# An antibody Fv against a Haloterrigena ArsR family regulator

The target is an ArsR family transcriptional regulator from Haloterrigena, possibly a single domain of the protein. Its site combines a helix bearing several arginines, a proline-containing loop and a stretch near the C terminus.

Target sequence: MKAIRNRLFDALSSGQRRRILFTLLEREDLVNIDSPPDGVEDRHGAAVDRRHVHLPKLVDYGFIEWDRQANAVTRGSQFAEIEPMLRVVADNRELLPVTLE

Starting Fv: VH: EVQLVESGGGLVQPGGSLRLSCAASGFTVSDYDMSWVRQAPGKGLEWVSLIRRKSDKTYYADSVKGRFTISRDNSKNTLYLQMNSLRAEDTAVYYCARELSIYLLYPEGVWGQGTLVTVSS VL: DIQMTQSPSSLSASVGDRVTITCQASQDILDDLNWYQQKPGKAPKLLIYDADSLQTGVPSRFSGSGSGTDFTFTISSLQPEDIATYYCQQDNSLPLTFGQGTKVEIK

Backbone model:
């Protein structure tokens, strides 16, 4: 009924999930998703959280597909459904109508 | 190497004007949201203005609206802050900052060294 | 405008102590909270973004947590080089706003 809308709002509540989804607006895939940049120790950082929390949630919602062996993420079957809203959020995070402060 | 270098600070009388420059190297300035942030002597940080990546949209703190103008010259890879009708409360170190990109998994905050603006008689 | 309230305004601790700083937003900002370190005479340096994600090159003794309105910054074992003023900053909406800062000193 309103399941995809609720999933979208939950997905957007984390900056890491937002960054994954927003990057996919401009790219077909994200590679090396589990690998931090050279010279970064990320034992408790973003890559660990992505693998254990964020990627599984986005896969479950259908927003991404995650190839664990290739260490890569692509748009999922539901990405097209949420893409217009993602563009609105990305373009308008700074505007009063979005935040209504 | 990613770097921001501010210049143009100095001593100015109330009602005067200054233009600050922020030269960027190691990245294309129009690919990022860029800000000016100031810090009065012994005080905290105050955001002043932002120019949106890949557009001419600009935003200002209420304290500077109508007096300050942020701009960007893409051919020189340089950000500017035109400051008019300066007041004593505008006295601060002014920093140029590259804002965290929402399109990066590992965003980086980049700040210049700051340039001092002193507004006094 | 979103107001950011830090506590405490200053603190003094011994090397090796656990240090905790809190930040409260006047409204829900999700996890759009950054923590900066500023040493005297220097520009602020980003330590943590998205409330709990360490910036590249930042030691693991620094950590952050929270979402919504209540956020915590922790130094697990204070070192002499951690003498600085720490700021929280929200980037959920414009105007971008900072907490008033917390000055950390070694006793």
């Amino acid at each position: 009924m309103k399941a995809i809308r609720n999933r979208l709002f939950d997905a957007l509540s984390s900056g890491q999930r937002r960054r994954i989804l927003f990057t996919l607006l401009e790219r077909e895939d994200l590679v090396n998703i589990d690998s931090p940049p050279d010279g970064v120790e990320d034992r408790h950082g973003a890559a660990v959280d992505r693998r254990h929390v964020h990627l599984p949630k986005l896969v479950d919602y259908g927003f991404i597909e995650w190839d664990r062996q290739a260490n890569a993420v692509t748009r999922g079957s539901q990405f097209a459904e949420i893409e217009p809203m993602l563009r609105v959020v990305a373009d308008n995070r700074e505007l009063l109508p979005v935040t209504l402060e | 190497e990613v770097q921001l270098v501010e210049s143009g600070g100095g001593l100015v009388q109330p009602g005067g004007s200054l233009r600050l420059s922020c030269a960027a190297s190691g990245f294309t300035v129009s690919d990022y949201d860029m800000s000016w942030v100031r810090q009065a002597p012994g005080k905290g940080l105050e955001w002043v203005s932002l120019i949106r990546r890949k557009s001419d949209k600009t935003y200002y703190a209420d304290s500077v609206k109508g007096r300050f103008t942020i701009s960007r010259d893409n051919s020189k890879n340089t950000l500017y802050l035109q400051m008019n009708s300066l007041r004593a409360e505008d006295t601060a170190v002014y920093y140029c900052a590259r804002e965290l990109s929402i399109y990066l998994l590992y965003p980086e905050g980049v700040w210049g060294q700051g340039t001092l603006v002193t507004v006094s008689s | 405008d979103i107001q950011m309230t830090q506590s405490p305004s200053s603190l003094s601790a011994s090397v090796g102590d656990r240090v905790t700083i809190t930040c409260q937003a006047s409204q829900d900002i999700l996890d759009d909270l950054n923590w900066y370190q500023q040493k005297p005479g220097k520009a602020p340096k980003l330590l943590i973004y998205d409330a709990d994600s360490l910036q590249t090159g930042v030691p693991s003794r620094f950590s952050g947590s929270g979402s919504g309105t209540d956020f915590t910054f922790t130094i697990s074992s204070l070192q002499p080089e951690d003498i600085a003023t720490y700021y929280c900053q929200q980037d959920n909406s414009l105007p971008l706003t900072f907490g008033q800062g917390t000055k950390v000193e070694i006793k």

All structures and outcomes are computed, and none has been checked by experiment. Binder residues carry H: or L: for the heavy or light chain, while target residues have no prefix. Numbering is sequential along each chain and follows no antibody scheme.

In the starting model, CDR-H3 lies across R19, F22 and T23 and reaches P36 and P37. Light-chain aspartates pair with R18, R19 and R93, and CDR-H2 arginines with E26 and E94. Each mutant is made from, and compared with, the best design so far, called the parent.

## The C-terminal stretch and the arginine-bearing helix

L:Q27H comes out level with the parent in the prediction. Neither glutamine nor histidine at this CDR-L1 position holds a steady contact with the target, and the replacement is not kept.

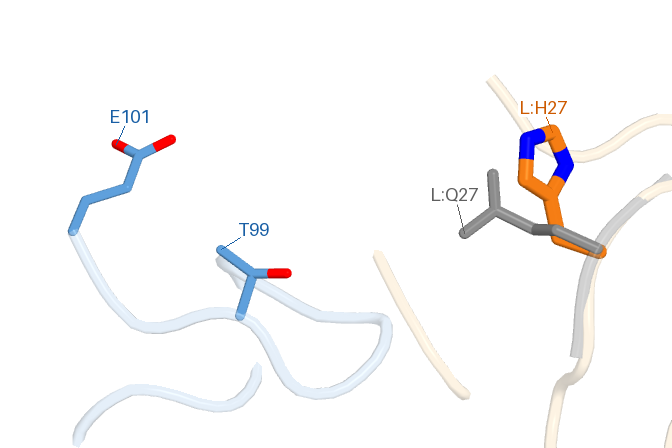
L:Q27H near T99 and E101, with the old side chain gray, the new one orange and target residues blue, as in all the close-ups. Dashes in these pictures mark polar contacts in a single prediction; the discussion ignores those that don't recur across predictions.

The double mutant H:Y59R/L:D28N comes out ahead. In CDR-H2, the tyrosine packs against E94 and hydrogen-bonds to it, whereas arginine offers the carboxylate an opposite charge and forms a salt bridge. In CDR-L1, the aspartate has no steady partner, but the neutral asparagine rests against V98. Either change could supply the gain, and both pass into the new parent.

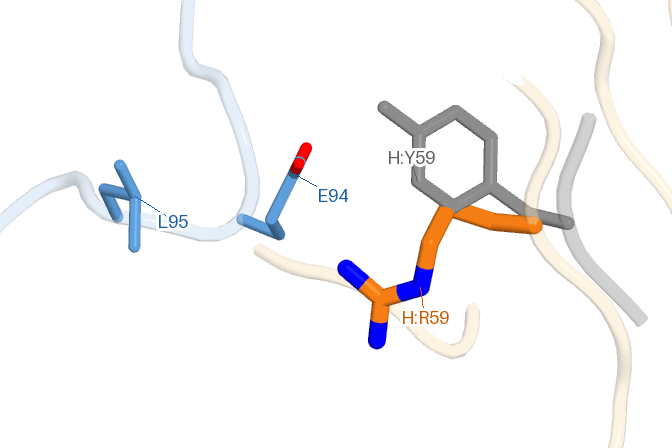
H:Y59R with E94 and L95.

H:L105R/H:P107H falls far behind in the prediction. In the parent, both CDR-H3 residues pack against R19, and the leucine also touches I20. The mutant cannot be placed on the target with confidence, so its contacts are unknown. A positive charge beside R19 and the loss of a loop-stiffening proline are both plausible causes.

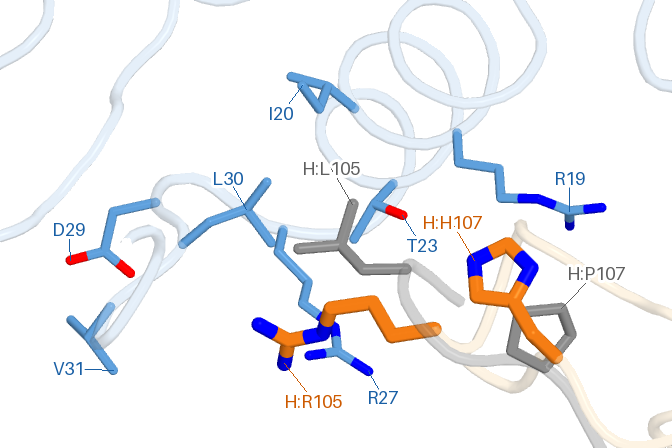
H:L105R/H:P107H superposed on the parent's pose, with target residues including R19, I20 and T23.

With L:D32W/L:L96D, the design moves ahead. CDR-L1 trades a salt bridge to R18 for tryptophan packing against the same arginine, whose long side chain and flat charged tip suit an aromatic ring. In CDR-L3, a leucine with no steady contact becomes an aspartate paired with R93. H:R52 also gives up its salt bridge to E94 and engages D91. The contributions cannot be separated, and both replacements are carried forward.

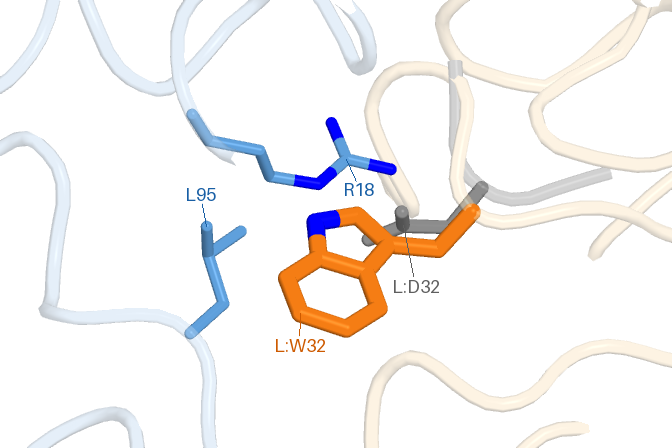
L:D32W with R18 and L95.

## The flanks of the helix and CDR-L2

H:Y103G/L:L30S comes out far behind. Glycine keeps the CDR-H3 backbone hydrogen bond to T23 but loses the ring that lies against F22, L25 and E26. In CDR-L1, serine swaps the leucine's packing on S13 for a hydrogen bond to that residue's backbone, and L:N92 loses touch with L95. The polar contacts apparently cannot make up for the lost packing, though the cost of each replacement is unresolved.

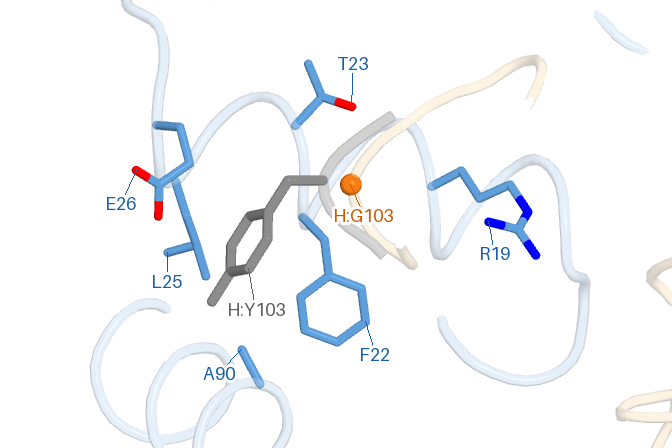
H:Y103G with target residues including F22, T23, L25 and E26.

The prediction puts L:Y49K/L:D91E well behind the parent, by a large margin. The framework tyrosine packs against R19, and the CDR-L3 aspartate makes a backbone hydrogen bond with R93. The mutant has no reliable modelled position on the target. Lysine may be repelled by R19, or the longer glutamate may disturb CDR-L3.

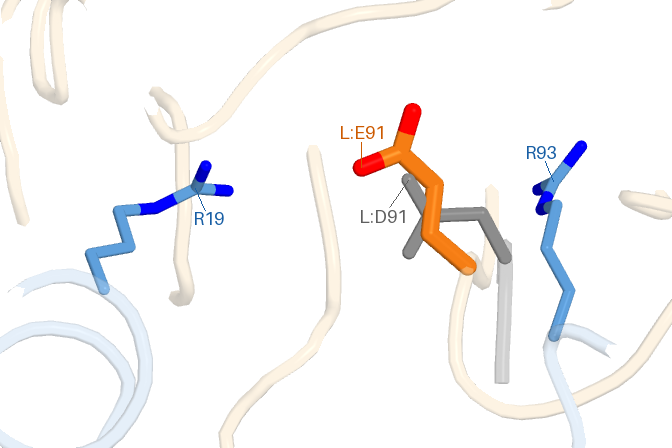
L:Y49K/L:D91E superposed on the parent's pose, showing L:D91E with R19 and R93.

The single replacement L:L54W comes out ahead. The CDR-L2 leucine has no steady contact, while the larger tryptophan reaches R43 and packs against it. The contacts of L:T56 and L:G57 with G39 disappear, but H:Y106 gains V40, L:L30 gains F9 and L:L94 gains R93. The improvement belongs to this replacement, probably through both the new aromatic contact and a resettling of the interface. The mutant becomes the parent.

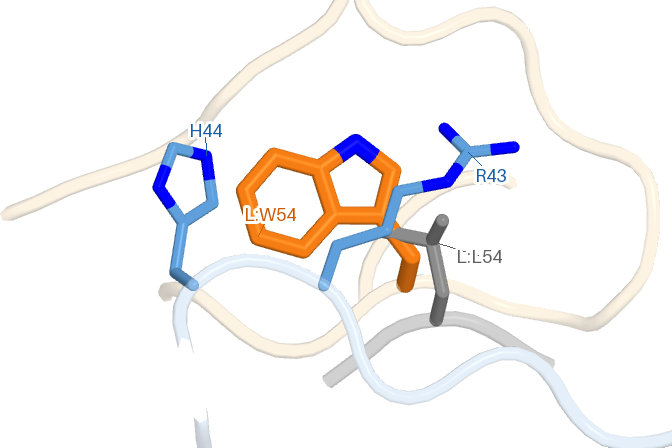
L:L54W with R43 and H44.

H:Y103G/L:D31E lands far behind in the prediction. Glycine again keeps the bond to T23 while giving up F22 and E26. In CDR-L1, glutamate preserves the salt bridge to R18, but not the shorter aspartate's packing on S14 or its hydrogen bond to the G15 backbone. The binder shifts on the target, and H:D33 and H:R52 lose their contacts with R93. Two large setbacks now share H:Y103G, which suggests that the ring matters, although neither isolates it.

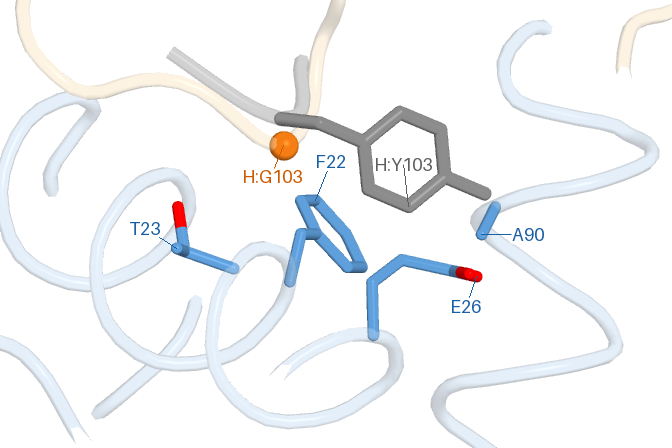
H:Y103G with F22, T23, E26 and A90.

## Charged contacts and the nonpolar patch by S13

H:D33N/H:K54Y comes out behind. Neutralizing the CDR-H1 aspartate removes its salt bridge to R93, and H:R52 also stops packing on that arginine. The CDR-H2 lysine only grazes E26, and tyrosine finds no steady partner. The lost charge pair is the likelier explanation, but the two replacements are not tested apart.

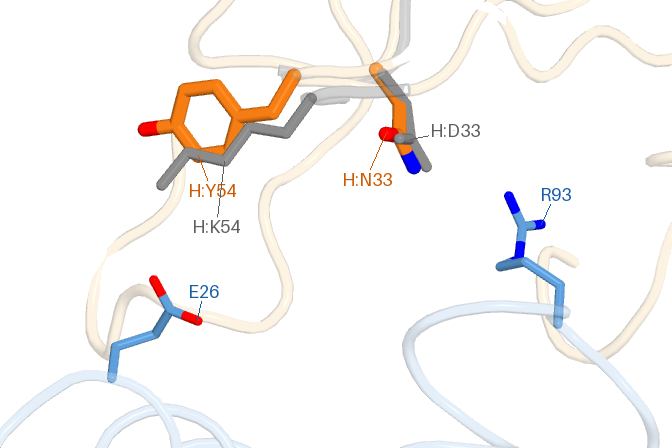
H:D33N/H:K54Y with E26 and R93.

L:L30M leaves the prediction essentially unchanged. Leucine packs against F9, S13 and L95, and methionine against L12 and S13. A flexible nonpolar side chain of similar size seems to serve equally well, and the parent keeps its leucine.

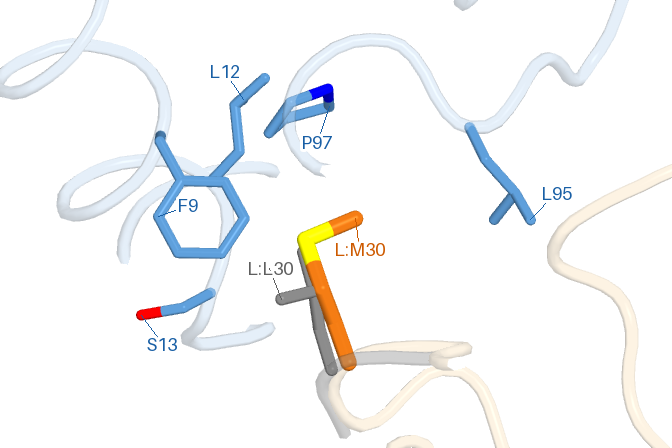
L:L30M with target residues including F9, L12, S13 and L95.

The mutant H:Y106R falls behind. The CDR-H3 tyrosine lies against P36, P37 and V40 and hydrogen-bonds to R50. Arginine retains only P37 and brings a positive charge close to R50, while L:W54 loses its packing on R43. Prolines pack well against aromatic rings, so poorer fit and charge repulsion probably both contribute.

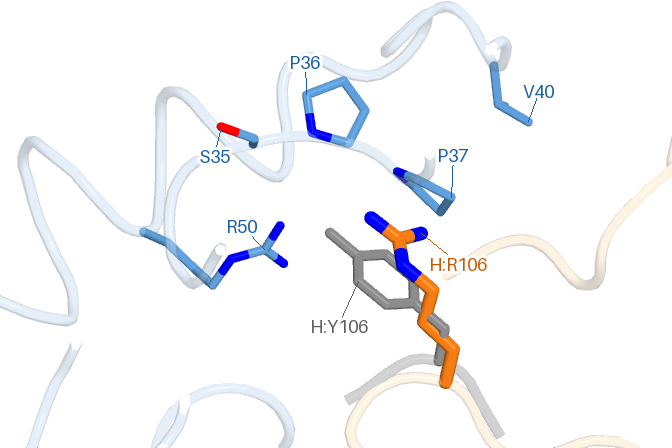
H:Y106R with target residues including P36, P37, V40 and R50.

H:R53K/H:Y103D also trails the parent in the prediction. Lysine keeps the positive charge in CDR-H2 but fails to hold the arginine's salt bridge with E26. Aspartate still touches F22 and keeps the backbone bond to T23, yet places a negative charge beside E26. The salt bridge between H:D33 and R93 is lost as well. Both replacements appear to suit E26 poorly, and either could account for the result.

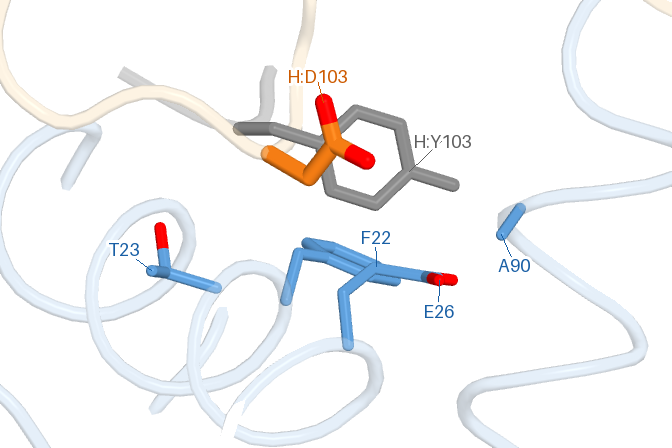
H:Y103D with F22, T23, E26 and A90.

## Around CDR-L1 and CDR-L3

L:L30M/L:D96Y comes out about even. Methionine keeps the packing on S13 but not on F9 or L95. In this parent, L:D96 no longer has a steady contact with R93, so there is little to lose, and tyrosine merely brushes that arginine. H:R59 recovers its salt bridge to E94, while H:R52 loses contacts with A90 and D91. Neither replacement is kept.

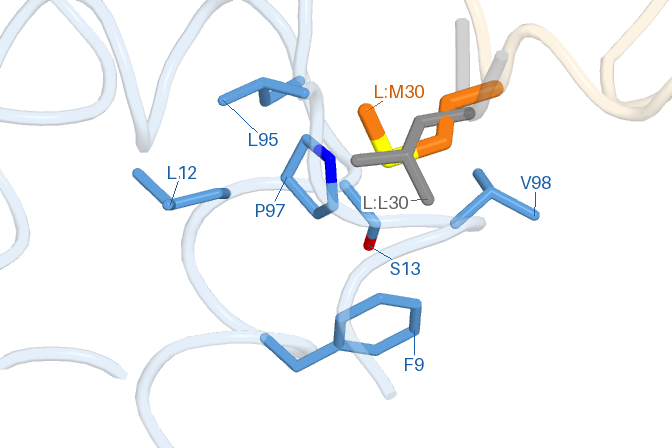
L:L30M with target residues including F9, S13 and L95.

For H:L100I/L:L30M, the prediction is again level with the parent. The CDR-H3 leucine has no steady contact, and isoleucine makes only glancing contact with R19. Methionine once more packs on S13, consistent with a position that accepts either nonpolar residue. The parent stands.

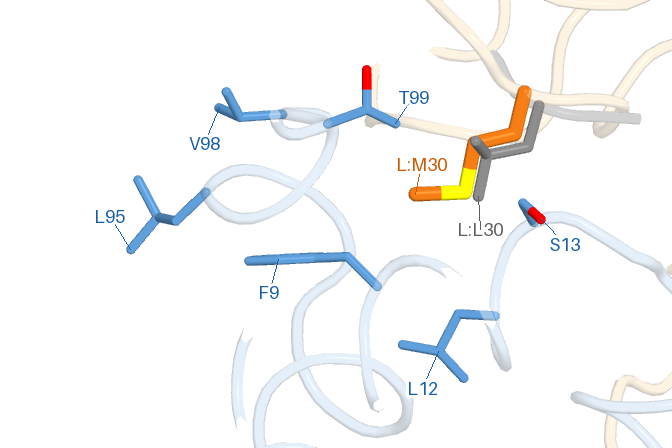
L:L30M with target residues including L12, S13 and L95.

L:D96Y alone comes out neither ahead nor behind, and is not kept. Tyrosine again just brushes R93. CDR-L1 gains packing on the target's L96 and P97, while H:D33 loses its salt bridge and H:R52 its hydrogen bonds to the target backbone. The aspartate therefore seems dispensable in this parent, and the H:D33 bridge can evidently be lost without a net cost when other contacts form.

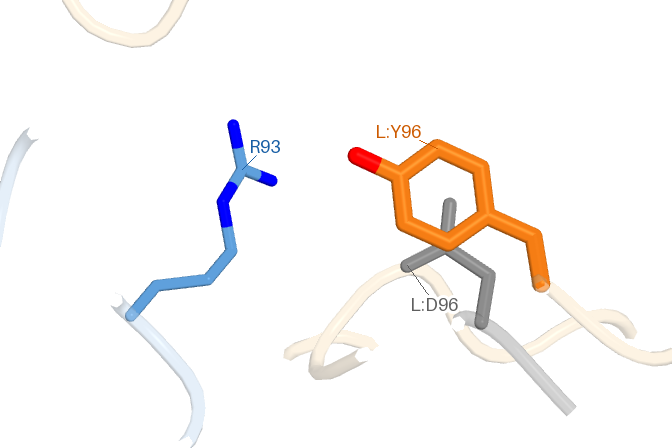
L:D96Y with R93.

L:L30G drops behind in the prediction. Without a side chain, the position loses F9, S13 and L95 and makes no steady contact. H:R52 also lets go of A90 and D91, although H:R59 pairs with E94. Taken with the methionine mutants, this suggests that the position needs nonpolar bulk more than one exact shape.

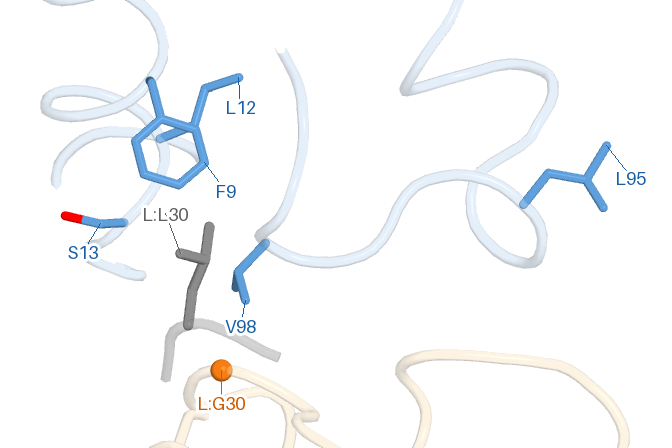
L:L30G with target residues including F9, S13 and L95.

## The CDR-H3 loop

H:L104G comes out behind. The leucine's contact is a backbone hydrogen bond to R19. With glycine, this position bonds to T23 instead, and H:Y103 loses its own bond to T23. No side-chain contact of the leucine explains the setback, so the flexibility of glycine may be letting the loop slip out of register.

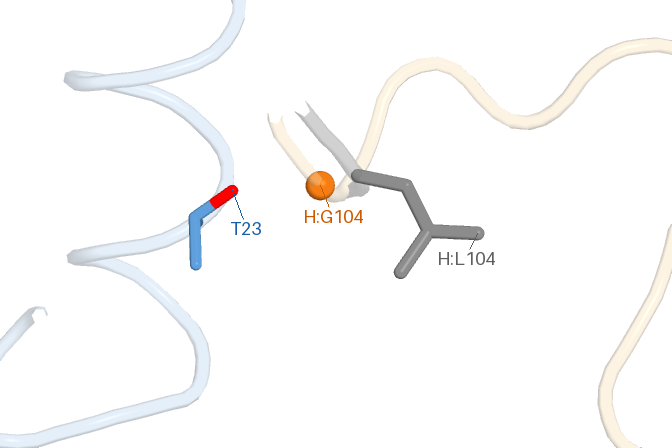
H:L104G with T23.

The prediction places H:I102Q/H:Y106F behind the parent. The polar glutamine retains the isoleucine's packing on F22 but not on A90. Phenylalanine keeps P36, P37 and V40, but lacks the hydroxyl that bonds to R50. H:L104 also loses its backbone bond to R19, while H:Y103 gains contact with A90. Either replacement may be responsible.

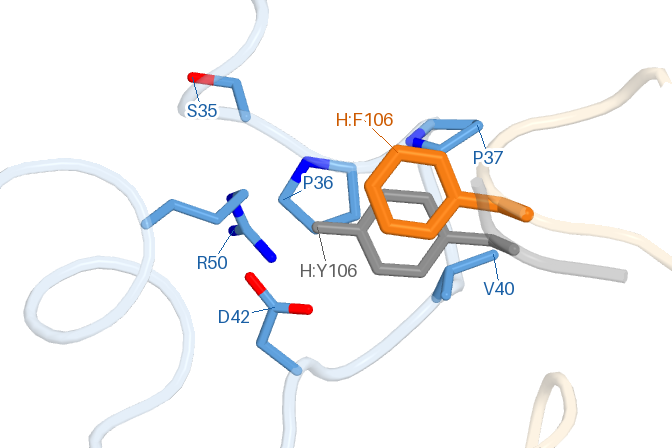
H:Y106F with target residues including P36, P37, V40 and R50.

## The resulting interface

The best design is the parent established by L:L54W, carrying H:Y59R/L:D28N/L:D32W/L:L54W/L:L96D. It comes out far ahead of the starting Fv in the prediction, with a moderately confident interface. Both tryptophans pack against arginines in its model, whereas H:R59, L:N28 and L:D96 do not retain the steady contacts they first made.

Best design: VH: EVQLVESGGGLVQPGGSLRLSCAASGFTVSDYDMSWVRQAPGKGLEWVSLIRRKSDKTRYADSVKGRFTISRDNSKNTLYLQMNSLRAEDTAVYYCARELSIYLLYPEGVWGQGTLVTVSS VL: DIQMTQSPSSLSASVGDRVTITCQASQNILDWLNWYQQKPGKAPKLLIYDADSWQTGVPSRFSGSGSGTDFTFTISSLQPEDIATYYCQQDNSLPDTFGQGTKVEIK

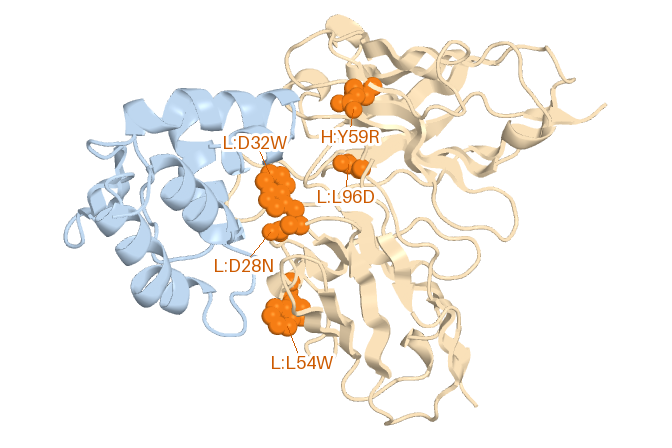
The whole complex, with the target pale blue, the binder pale orange and side chains that differ from the start as orange spheres.

## What the target wants from a binder

The predictions favor a CDR-H3 that covers the helix with nonpolar and aromatic side chains: H:I102 on F22 and A90, H:Y103 on F22 and E26, and H:L105 and H:P107 on R19. Tyrosine at H:106 suits both the P36–P37 loop and R50. The light chain is best served by tryptophan at L:54 against R43, and by leucine or methionine at L:30 beside S13. Tryptophan at L:32 is also favored against R18, though only as part of a pair.

Around this packing, the models favor aspartates at L:31 and L:50 for R18 and R19, aspartate at H:33 for R93, and arginine at H:53 for E26. Several of these preferences rest on double mutants or on contacts alone, while L:27, L:96 and H:100 tolerate the alternatives tried.

The predictions argue against arginine at H:106 beside R50 and glycine at H:104 or L:30. With less certainty, they also disfavor removing the H:Y103 ring, placing positive charge against R19 or negative charge against E26, and lengthening the aspartates at L:31 and L:91.